The target is the ribonuclease P protein component from Bacteroidota.

Target sequence: MVKKLTLGKEERLKSRKLIDQLFKEGRSFTVFPFRVYYLFPPAQAPRSNHALLQFGVGVSTRNFKHAVDRNRVKRLIREAYRLQKTPFQELVQSRRSPVAVFVIYTGKELPTYAVVSEKIAVILKRLIKTADEIPPSVA

Starting antibody Fv, with heavy chain (HC) and light chain (LC) each numbered sequentially: VH: QVQLVQSGAEVKKPGSSVKVSCKASGYTFTRYSTNWVRQAPGQGLEWMGEIALGNGKTYYNEKFKAKATITADKSTSTAYMELSSLRSEDTAVYYCARRRGGRVYGLKYWGQGTTVTVSS VL: DIQMTQSPSSLSASVGDRVTITCRASQDVRYRLNWYQQKPGKAPKLLIYYTLLQASGVPSRFSGSGSGTDFTFTISSLQPEDIATYFCQQSYGRLWTFGGGTKVEIK

The two are predicted to dock like this:
């Protein structure tokens, strides 16, 4: 069976409330040229239709004036995430604890896919290690 | 730092028993399972079982269920493994080990090993 | 029981060579696959966990890949201190099992 490497609506971090919470209360780290924010939100909606792992992407409007360029960068990041997320996604599923992640590109130039793919791999490995240090929400 | 210190080498006669100890330090003993792994001379590694004090359960590899009894003493942070009715094929190095963290991690922390030699 | 079939059982390579060891699980173990190094007379040392993560202090030349039933451990440039036996181990099932080991020697 070929694994589905999709990035569905339920996996995308779109809630403004949760994004605001992530920036106010979340933890962060840098894997240049990315800034990564993450949060293990409380289990307030046990019957949520959203996936346990939600992923959002941002691009600095300071460095990219045109929406077309920002959307190009976001597409590269989502593609790299989509192809590499599965080890982290499996971890989040096995823990049965929600996770919200937001990745911001802070570089000044349009990145190549090779650079994005490499850095997303590093980010995901760090997230796996970080998630394992946090007790499950039911614990 | 996390340490696992095992009792010393044992030379035993067939039919006797031995109890190997594993004293833990540098962490909350009851938050992590203590695992036992054996290695016969020139052979590979075999997982024997674990004691998970968080849920109060001991899990055994079926192969060793009649041979080994795994226990722990929370007050001294010490795990034990008793081997009964010793035979020459029980000659091996016995290790205690613990995961670094949650379920994603392998066995990061190992005791120095206890050599049990069974001979007449 | 989940059987782990490791190959080759032994190999010889020169310093600087790329070394590849494979491990096959009899059942899908997701990413719950670890790699250990063991030198004579010493306890095993965890090198790689969760298929692809390097344990703390492990040199970057050691890496792992795979998923499900097929896994690969790689030493990108073999060093003299890498002479050891290497074991894979699945931690998906309740009964953890190790591969038979791969003895790595320098030519």
């Amino acid at each position: 069976m070929v694994k589905k490497l999709t990035l569905g609506k339920e996996e995308r971090l779109k809630s403004r409330k949760l994004i605001d919470q992530l920036f106010k209360e979340g933890r962060s780290f840098t894997v240049f040229p990315f800034r990564v924010y993450y949060l293990f939100p409380p289990a307030q909606a046990p019957r949520s239709n959203h996936a346990l792992l939600q992923f959002g992407v941002g691009v600095s409007t300071r460095n990219f004036k045109h929406a077309v360029d920002r959307n190009r960068v976001k597409r590269l990041i989502r593609e790299a995430y989509r192809l590499q997320k599965t080890p982290f996604q499996e971890l989040v599923q096995s823990r049965r604890s929600p996770v919200a992640v937001f990745v911001i590109y802070t570089g000044k130039e349009l990145p190549t896919y090779a650079v994005v793919s490499e850095k997303i791999a590093v980010i995901l490995k760090r997230l796996i290690k970080t998630a394992d240090e946090i007790p499950p929400s039911v614990a | 730092q996390v340490q696992l210190v095992q009792s010393g080498a044992e030379v035993k006669k067939p039919g006797s028993s031995v109890k190997v100890s594993c004293k833990a330090s540098g962490y909350t003993f009851t938050r992590y399972s203590t695992n036992w792994v054996r290695q016969a001379p020139g052979q590979g590694l075999e997982w024997m079982g674990e004691i998970a004090l968080g849920n109060g359960k001991t899990y055994y590899n079926e192969k060793f269920k009649a041979k080994a009894t795994i226990t722990a003493d929370k007050s001294t942070s010490t795990a034990y493994m008793e081997l009964s009715s010793l035979r020459s094929e029980d000659t091996a190095v016995y290790y205690c080990a613990r995961r670094r963290g949650g379920r994603v991690y392998g066995l990061k922390y190992w005791g120095q090993g206890t050599t049990v030699t069974v001979s007449s | 029981d989940i059987q782990m079939t490791q190959s080759p059982s032994s190999l010889s390579a020169s310093v600087g060579d790329r070394v590849t060891i494979t491990c096959r699980a009899s059942q899908d173990v997701r990413y719950r696959l670890n790699w250990y190094q063991q030198k004579p007379g010493k306890a095993p040392k965890l090198l790689i966990y969760y298929t692809l993560l390097q344990a703390s202090g492990v040199p970057s030349r050691f890496s792992g890949s795979g998923s499900g039933t097929d896994f690969t451990f790689t030493i990108s440039s073999l060093q003299p201190e890498d002479i050891a036996t290497y074991f894979c181990q699945q931690s998906y099932g309740r009964l953890w099992t190790f591969g038979g080991g791969t003895k790595v020697e320098i030519k």

All structures and binding effects here are computed predictions that experiments would have to confirm.

The first candidate, HC G102Y in CDR-H3, is predicted to be beneficial. Glycine offers only a backbone hydrogen bond to target Asp132. Tyrosine keeps that bond, adds a backbone-to-backbone one with the same residue, and lays its ring along target Glu133, Ile134, Pro135 and Pro136. Nearby, HC Arg103 gains contact with target Arg95, while HC Tyr105 leaves Asp132. The gain probably comes from covering the largely nonpolar loop after the target's last helix, which glycine has no side chain to reach. This becomes the running best.

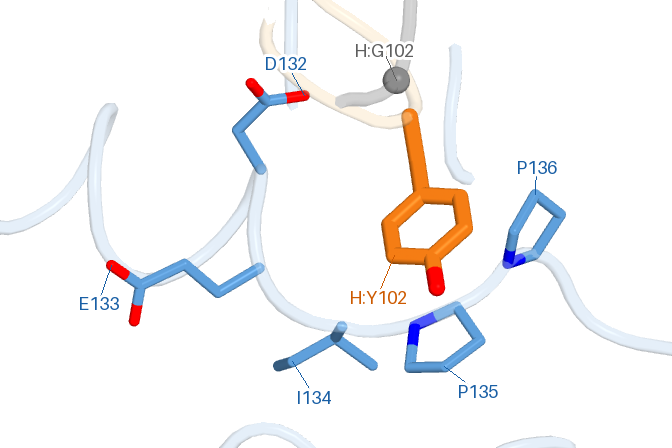
HC G102Y beside target Asp132 through Pro136, with the old side chain in gray, the new one in orange and target residues in blue. Dashes in these pictures mark polar contacts in a single prediction; only those that persist from model to model count as bonds in the text.

LC L52F, in CDR-L2, is predicted to be neutral. Leucine already rests against target Pro87 and Lys125, and phenylalanine extends this to Ile128. Either hydrophobic side chain seems adequate here, so leucine stays.

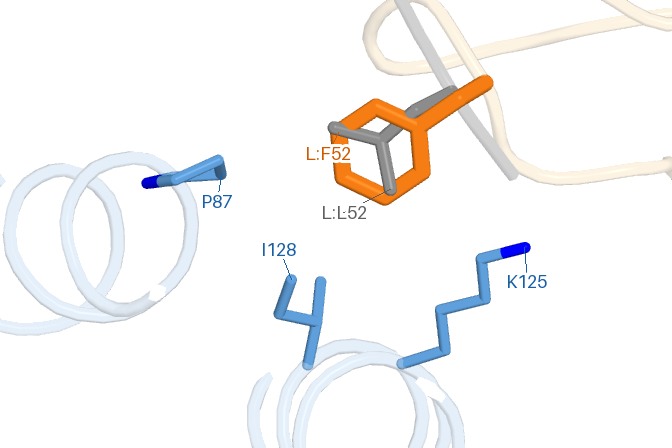
LC L52F with target Pro87, Lys125 and Ile128.

For HC R103Q, the predicted effect is also neutral. Arginine lies against target Leu91, Arg95 and Pro136, bringing its positive charge close to that of Arg95. Glutamine removes the like-charge pairing and keeps the backbone hydrogen bond to target Asp132, but no longer reaches Pro136. Relieved repulsion and lost packing may cancel out, and the replacement is not kept.

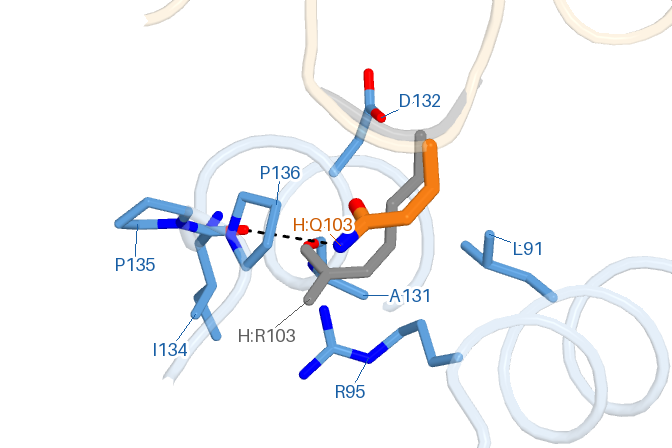
HC R103Q with target Leu91, Arg95, Asp132 and Pro136 among the surrounding residues.

Next, HC V104H is predicted to make little difference. Valine contacts target Leu91 and Asp132 and hydrogen bonds to the latter through its backbone, whereas histidine holds no lasting contact. The rest of CDR-H3 may compensate, since HC Gly101 gains a backbone hydrogen bond to Asp132 and HC Arg103 settles against it. HC Arg100 also approaches the like charge of target Lys129, and LC Leu52 loses target Lys125. Valine is retained.

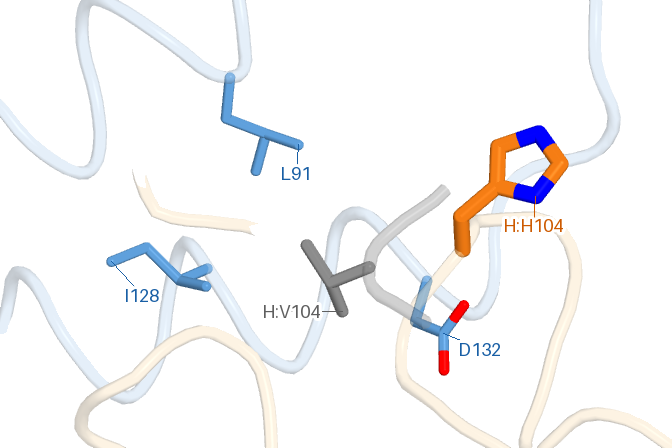
HC V104H with target Leu91, Ile128 and Asp132.

The candidate with HC R103Y is predicted to be beneficial. Tyrosine preserves arginine's contacts with target Leu91, Arg95 and Pro136 and the backbone bond to Asp132, and it now packs against Asp132 too. HC Arg100 also forms a salt bridge with target Glu133. Since glutamine removed the charge without a benefit, the likely advantage is a broad, uncharged ring that still reaches Pro136, perhaps helped by the new salt bridge. The running best now carries HC Tyr102 and Tyr103.

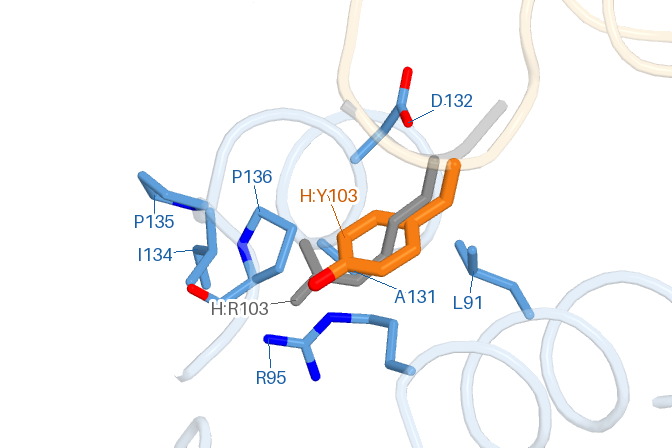
HC R103Y with target Leu91, Arg95, Asp132 and Pro136 among the surrounding residues.

A neutral result is predicted for HC A52N in CDR-H2. Neither alanine nor asparagine makes sustained contact with the target, so the added amide has no apparent partner there. Alanine stays.

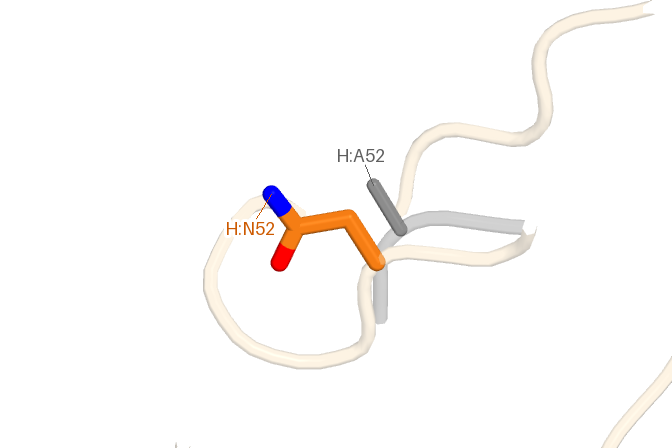
HC A52N, with no target residue close enough to draw.

HC V104H, tested again with HC Tyr103 in place, is predicted to be deleterious. Histidine gives up valine's contact with target Leu91 and its backbone bond to Asp132, and merely grazes Asp132. As before, HC Arg100 nears target Lys129 and LC Leu52 loses target Lys125, but this time no new contacts with Asp132 appear elsewhere. That may explain the different result, and it shows how a replacement can depend on its neighbors. The running best is unchanged.

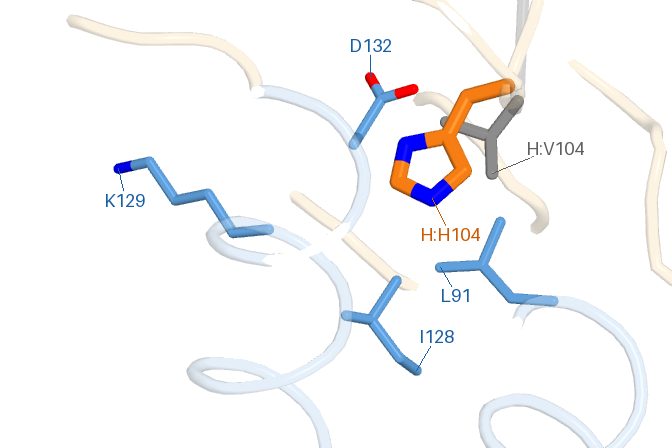
HC V104H with target Leu91, Ile128, Lys129 and Asp132.

In CDR-L1, LC Y31P is predicted to be deleterious. Tyrosine spans target Thr86, Pro87 and Glu90, while proline reaches only the latter two. Glu90 picks up a salt bridge from LC Arg32 and a hydrogen bond from LC Tyr50, but HC Val104 loses target Leu91 and LC Leu52 loses Pro87. Proline's small ring and restricted backbone plausibly disturb how the antibody sits on this helix, so it is dropped.

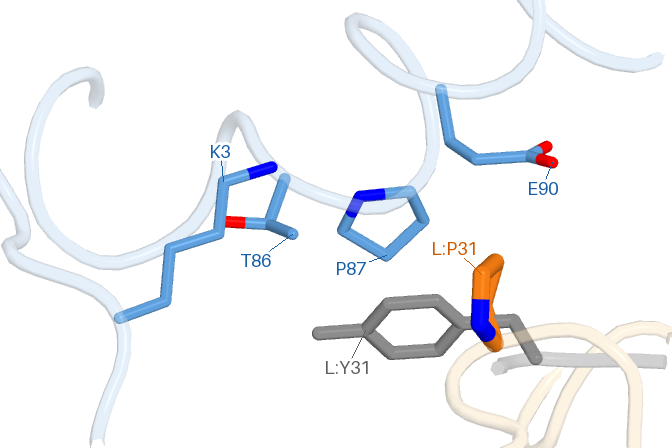
LC Y31P with target Lys3, Thr86, Pro87 and Glu90.

At the same position, LC Y31H comes out neutral in the prediction. Histidine still covers target Thr86 and Pro87, and it exchanges tyrosine's packing on Glu90 for a hydrogen bond. Taken with the proline result, this suggests that a flat ring reaching Thr86 is enough. Tyrosine remains in the running best.

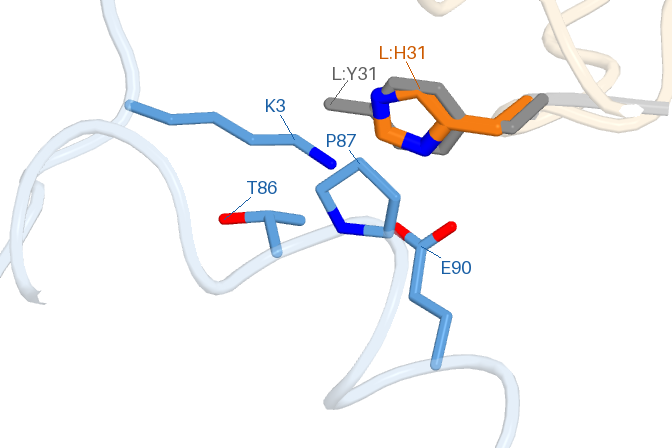
LC Y31H with target Lys3, Thr86, Pro87 and Glu90.

LC Y50I, in CDR-L2, is predicted to be strongly deleterious. Tyrosine hydrogen bonds to the backbone of target Pro87 and packs against both Pro87 and Ile128, linking two helices. Isoleucine, shorter and without a hydroxyl, keeps only the Pro87 packing. HC Val104 also loses target Leu91, and LC Leu52 loses target Lys125. New contacts from HC Tyr103 to target Ser94 and from the LC Tyr31 backbone to target Glu90 do not make up for this. Hydrophobicity alone appears insufficient, and tyrosine stays.

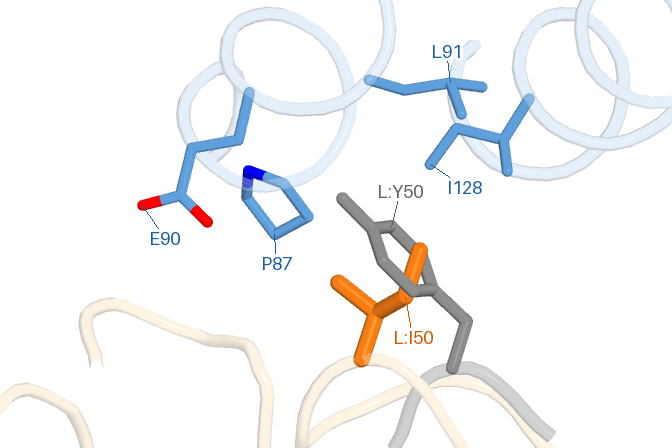
LC Y50I with target Pro87, Glu90, Leu91 and Ile128.

With HC V104L, the prediction is neutral. Leucine reproduces valine's contacts with target Leu91 and Asp132, including the backbone hydrogen bond. The site seems to accommodate either aliphatic residue more readily than histidine, but the extra carbon brings no evident gain, so valine is kept.

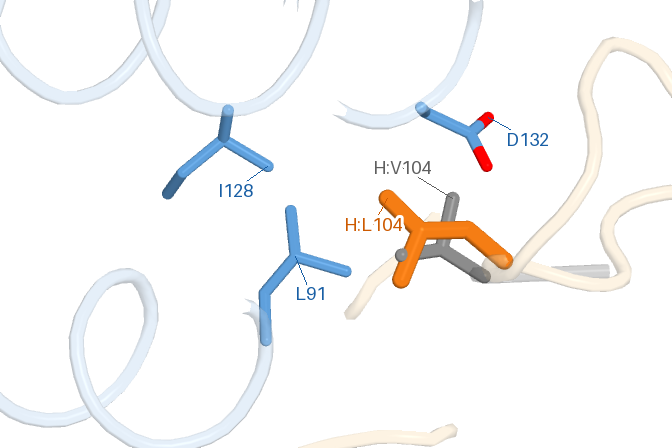
HC V104L with target Leu91, Ile128 and Asp132.

LC Q54D, in CDR-L2, is likewise predicted to be neutral. Aspartate retains glutamine's backbone hydrogen bond to target Lys129 and adds a salt bridge to it, while HC Val104 loses target Leu91. The ion pair may be offset by that loss or by the cost of stripping water from the charges. It is not carried forward.

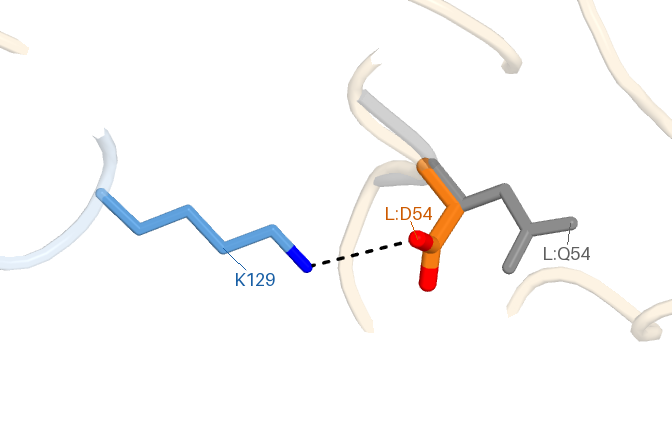
LC Q54D with target Lys129.

No appreciable change is predicted for LC S91T in CDR-L3. Neither serine nor threonine engages the target steadily, so the extra methyl group adds nothing to the interface. Serine is retained.

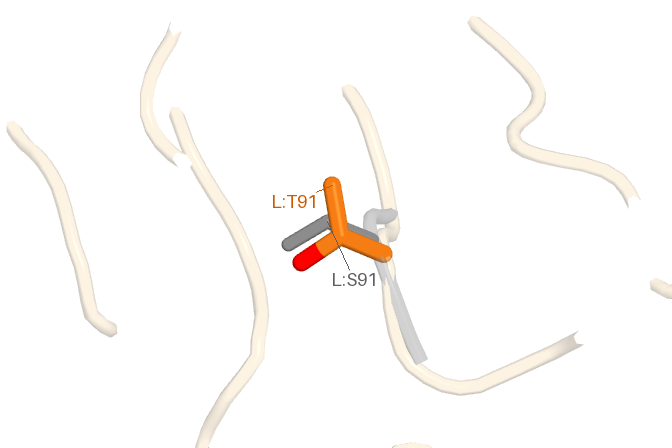
LC S91T, with no target residue close enough to draw.

The replacement LC V29I, in CDR-L1, is predicted to be neutral. Isoleucine, like valine, has no persistent target contact. Neighboring LC Arg30 comes near the like charge of target Lys3, with no apparent penalty. The running best stands.

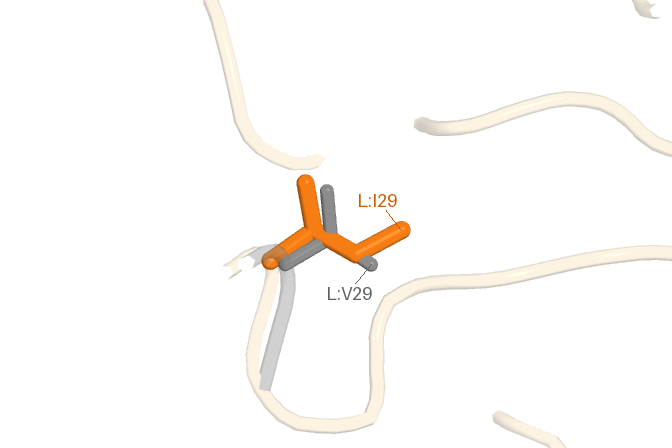
LC V29I, with no target residue close enough to draw.

LC Y50Q is predicted to be highly deleterious. Glutamine only brushes target Pro87, losing tyrosine's hydrogen bond to that backbone and its packing on Ile128. The losses spread, as HC Val104 leaves target Leu91, LC Tyr31 leaves target Glu90 and LC Leu52 leaves Pro87. Neither a polar nor an aliphatic substitute serves, which suggests that tyrosine's combination of ring and hydroxyl helps seat the surrounding interface. Glutamine is rejected.

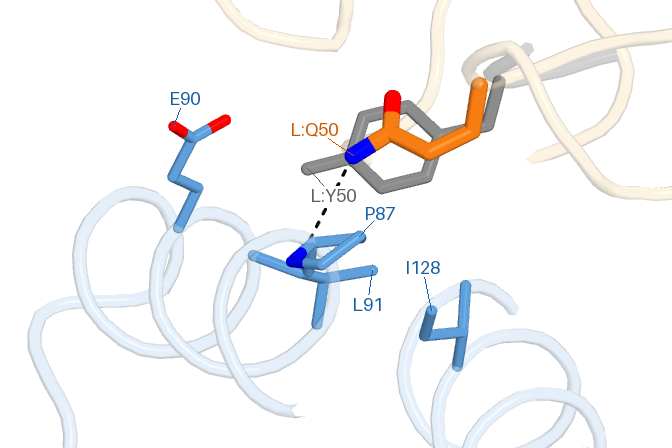
LC Y50Q with target Pro87, Glu90, Leu91 and Ile128.

The best design overall carries HC G102Y and HC R103Y. It is predicted to be a large improvement on the start, with a confidently modelled interface.

Final sequence: VH: QVQLVQSGAEVKKPGSSVKVSCKASGYTFTRYSTNWVRQAPGQGLEWMGEIALGNGKTYYNEKFKAKATITADKSTSTAYMELSSLRSEDTAVYYCARRRGYYVYGLKYWGQGTTVTVSS VL: DIQMTQSPSSLSASVGDRVTITCRASQDVRYRLNWYQQKPGKAPKLLIYYTLLQASGVPSRFSGSGSGTDFTFTISSLQPEDIATYFCQQSYGRLWTFGGGTKVEIK

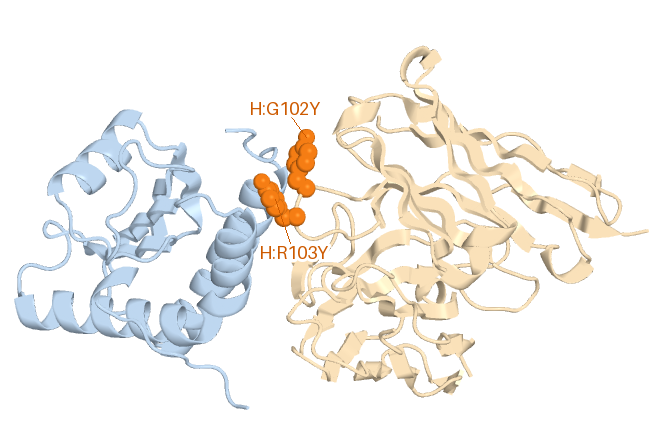
The whole final complex, with the target in pale blue, the binder in pale orange and side chains that differ from the start as orange spheres.

For this target, the predictions favor a binder that covers the helical surface around Pro87, Leu91 and Ile128 and continues past Asp132 onto the proline-rich tail. In CDR-H3, that means tyrosine at HC 102 along target Glu133 to Pro136, tyrosine at HC 103 across target Leu91, Arg95 and Pro136, and valine or leucine at HC 104. All three hydrogen bond to target Asp132 through their backbones, while HC Arg100 supplies a positive charge to pair with Asp132 and Glu133.

On the light chain, the predictions favor keeping LC Tyr50 above all, with tyrosine or histidine at LC 31 over target Thr86, Pro87 and Glu90. Leucine or phenylalanine suits LC 52, beside LC Leu53, which lies along target Lys125, Ile128 and Lys129. The replacements to avoid are isoleucine or glutamine at LC 50, proline at LC 31, and histidine at HC 104 alongside HC Tyr103. Little is expected from adding a salt bridge to target Lys129, or from small changes at positions that do not reach the target.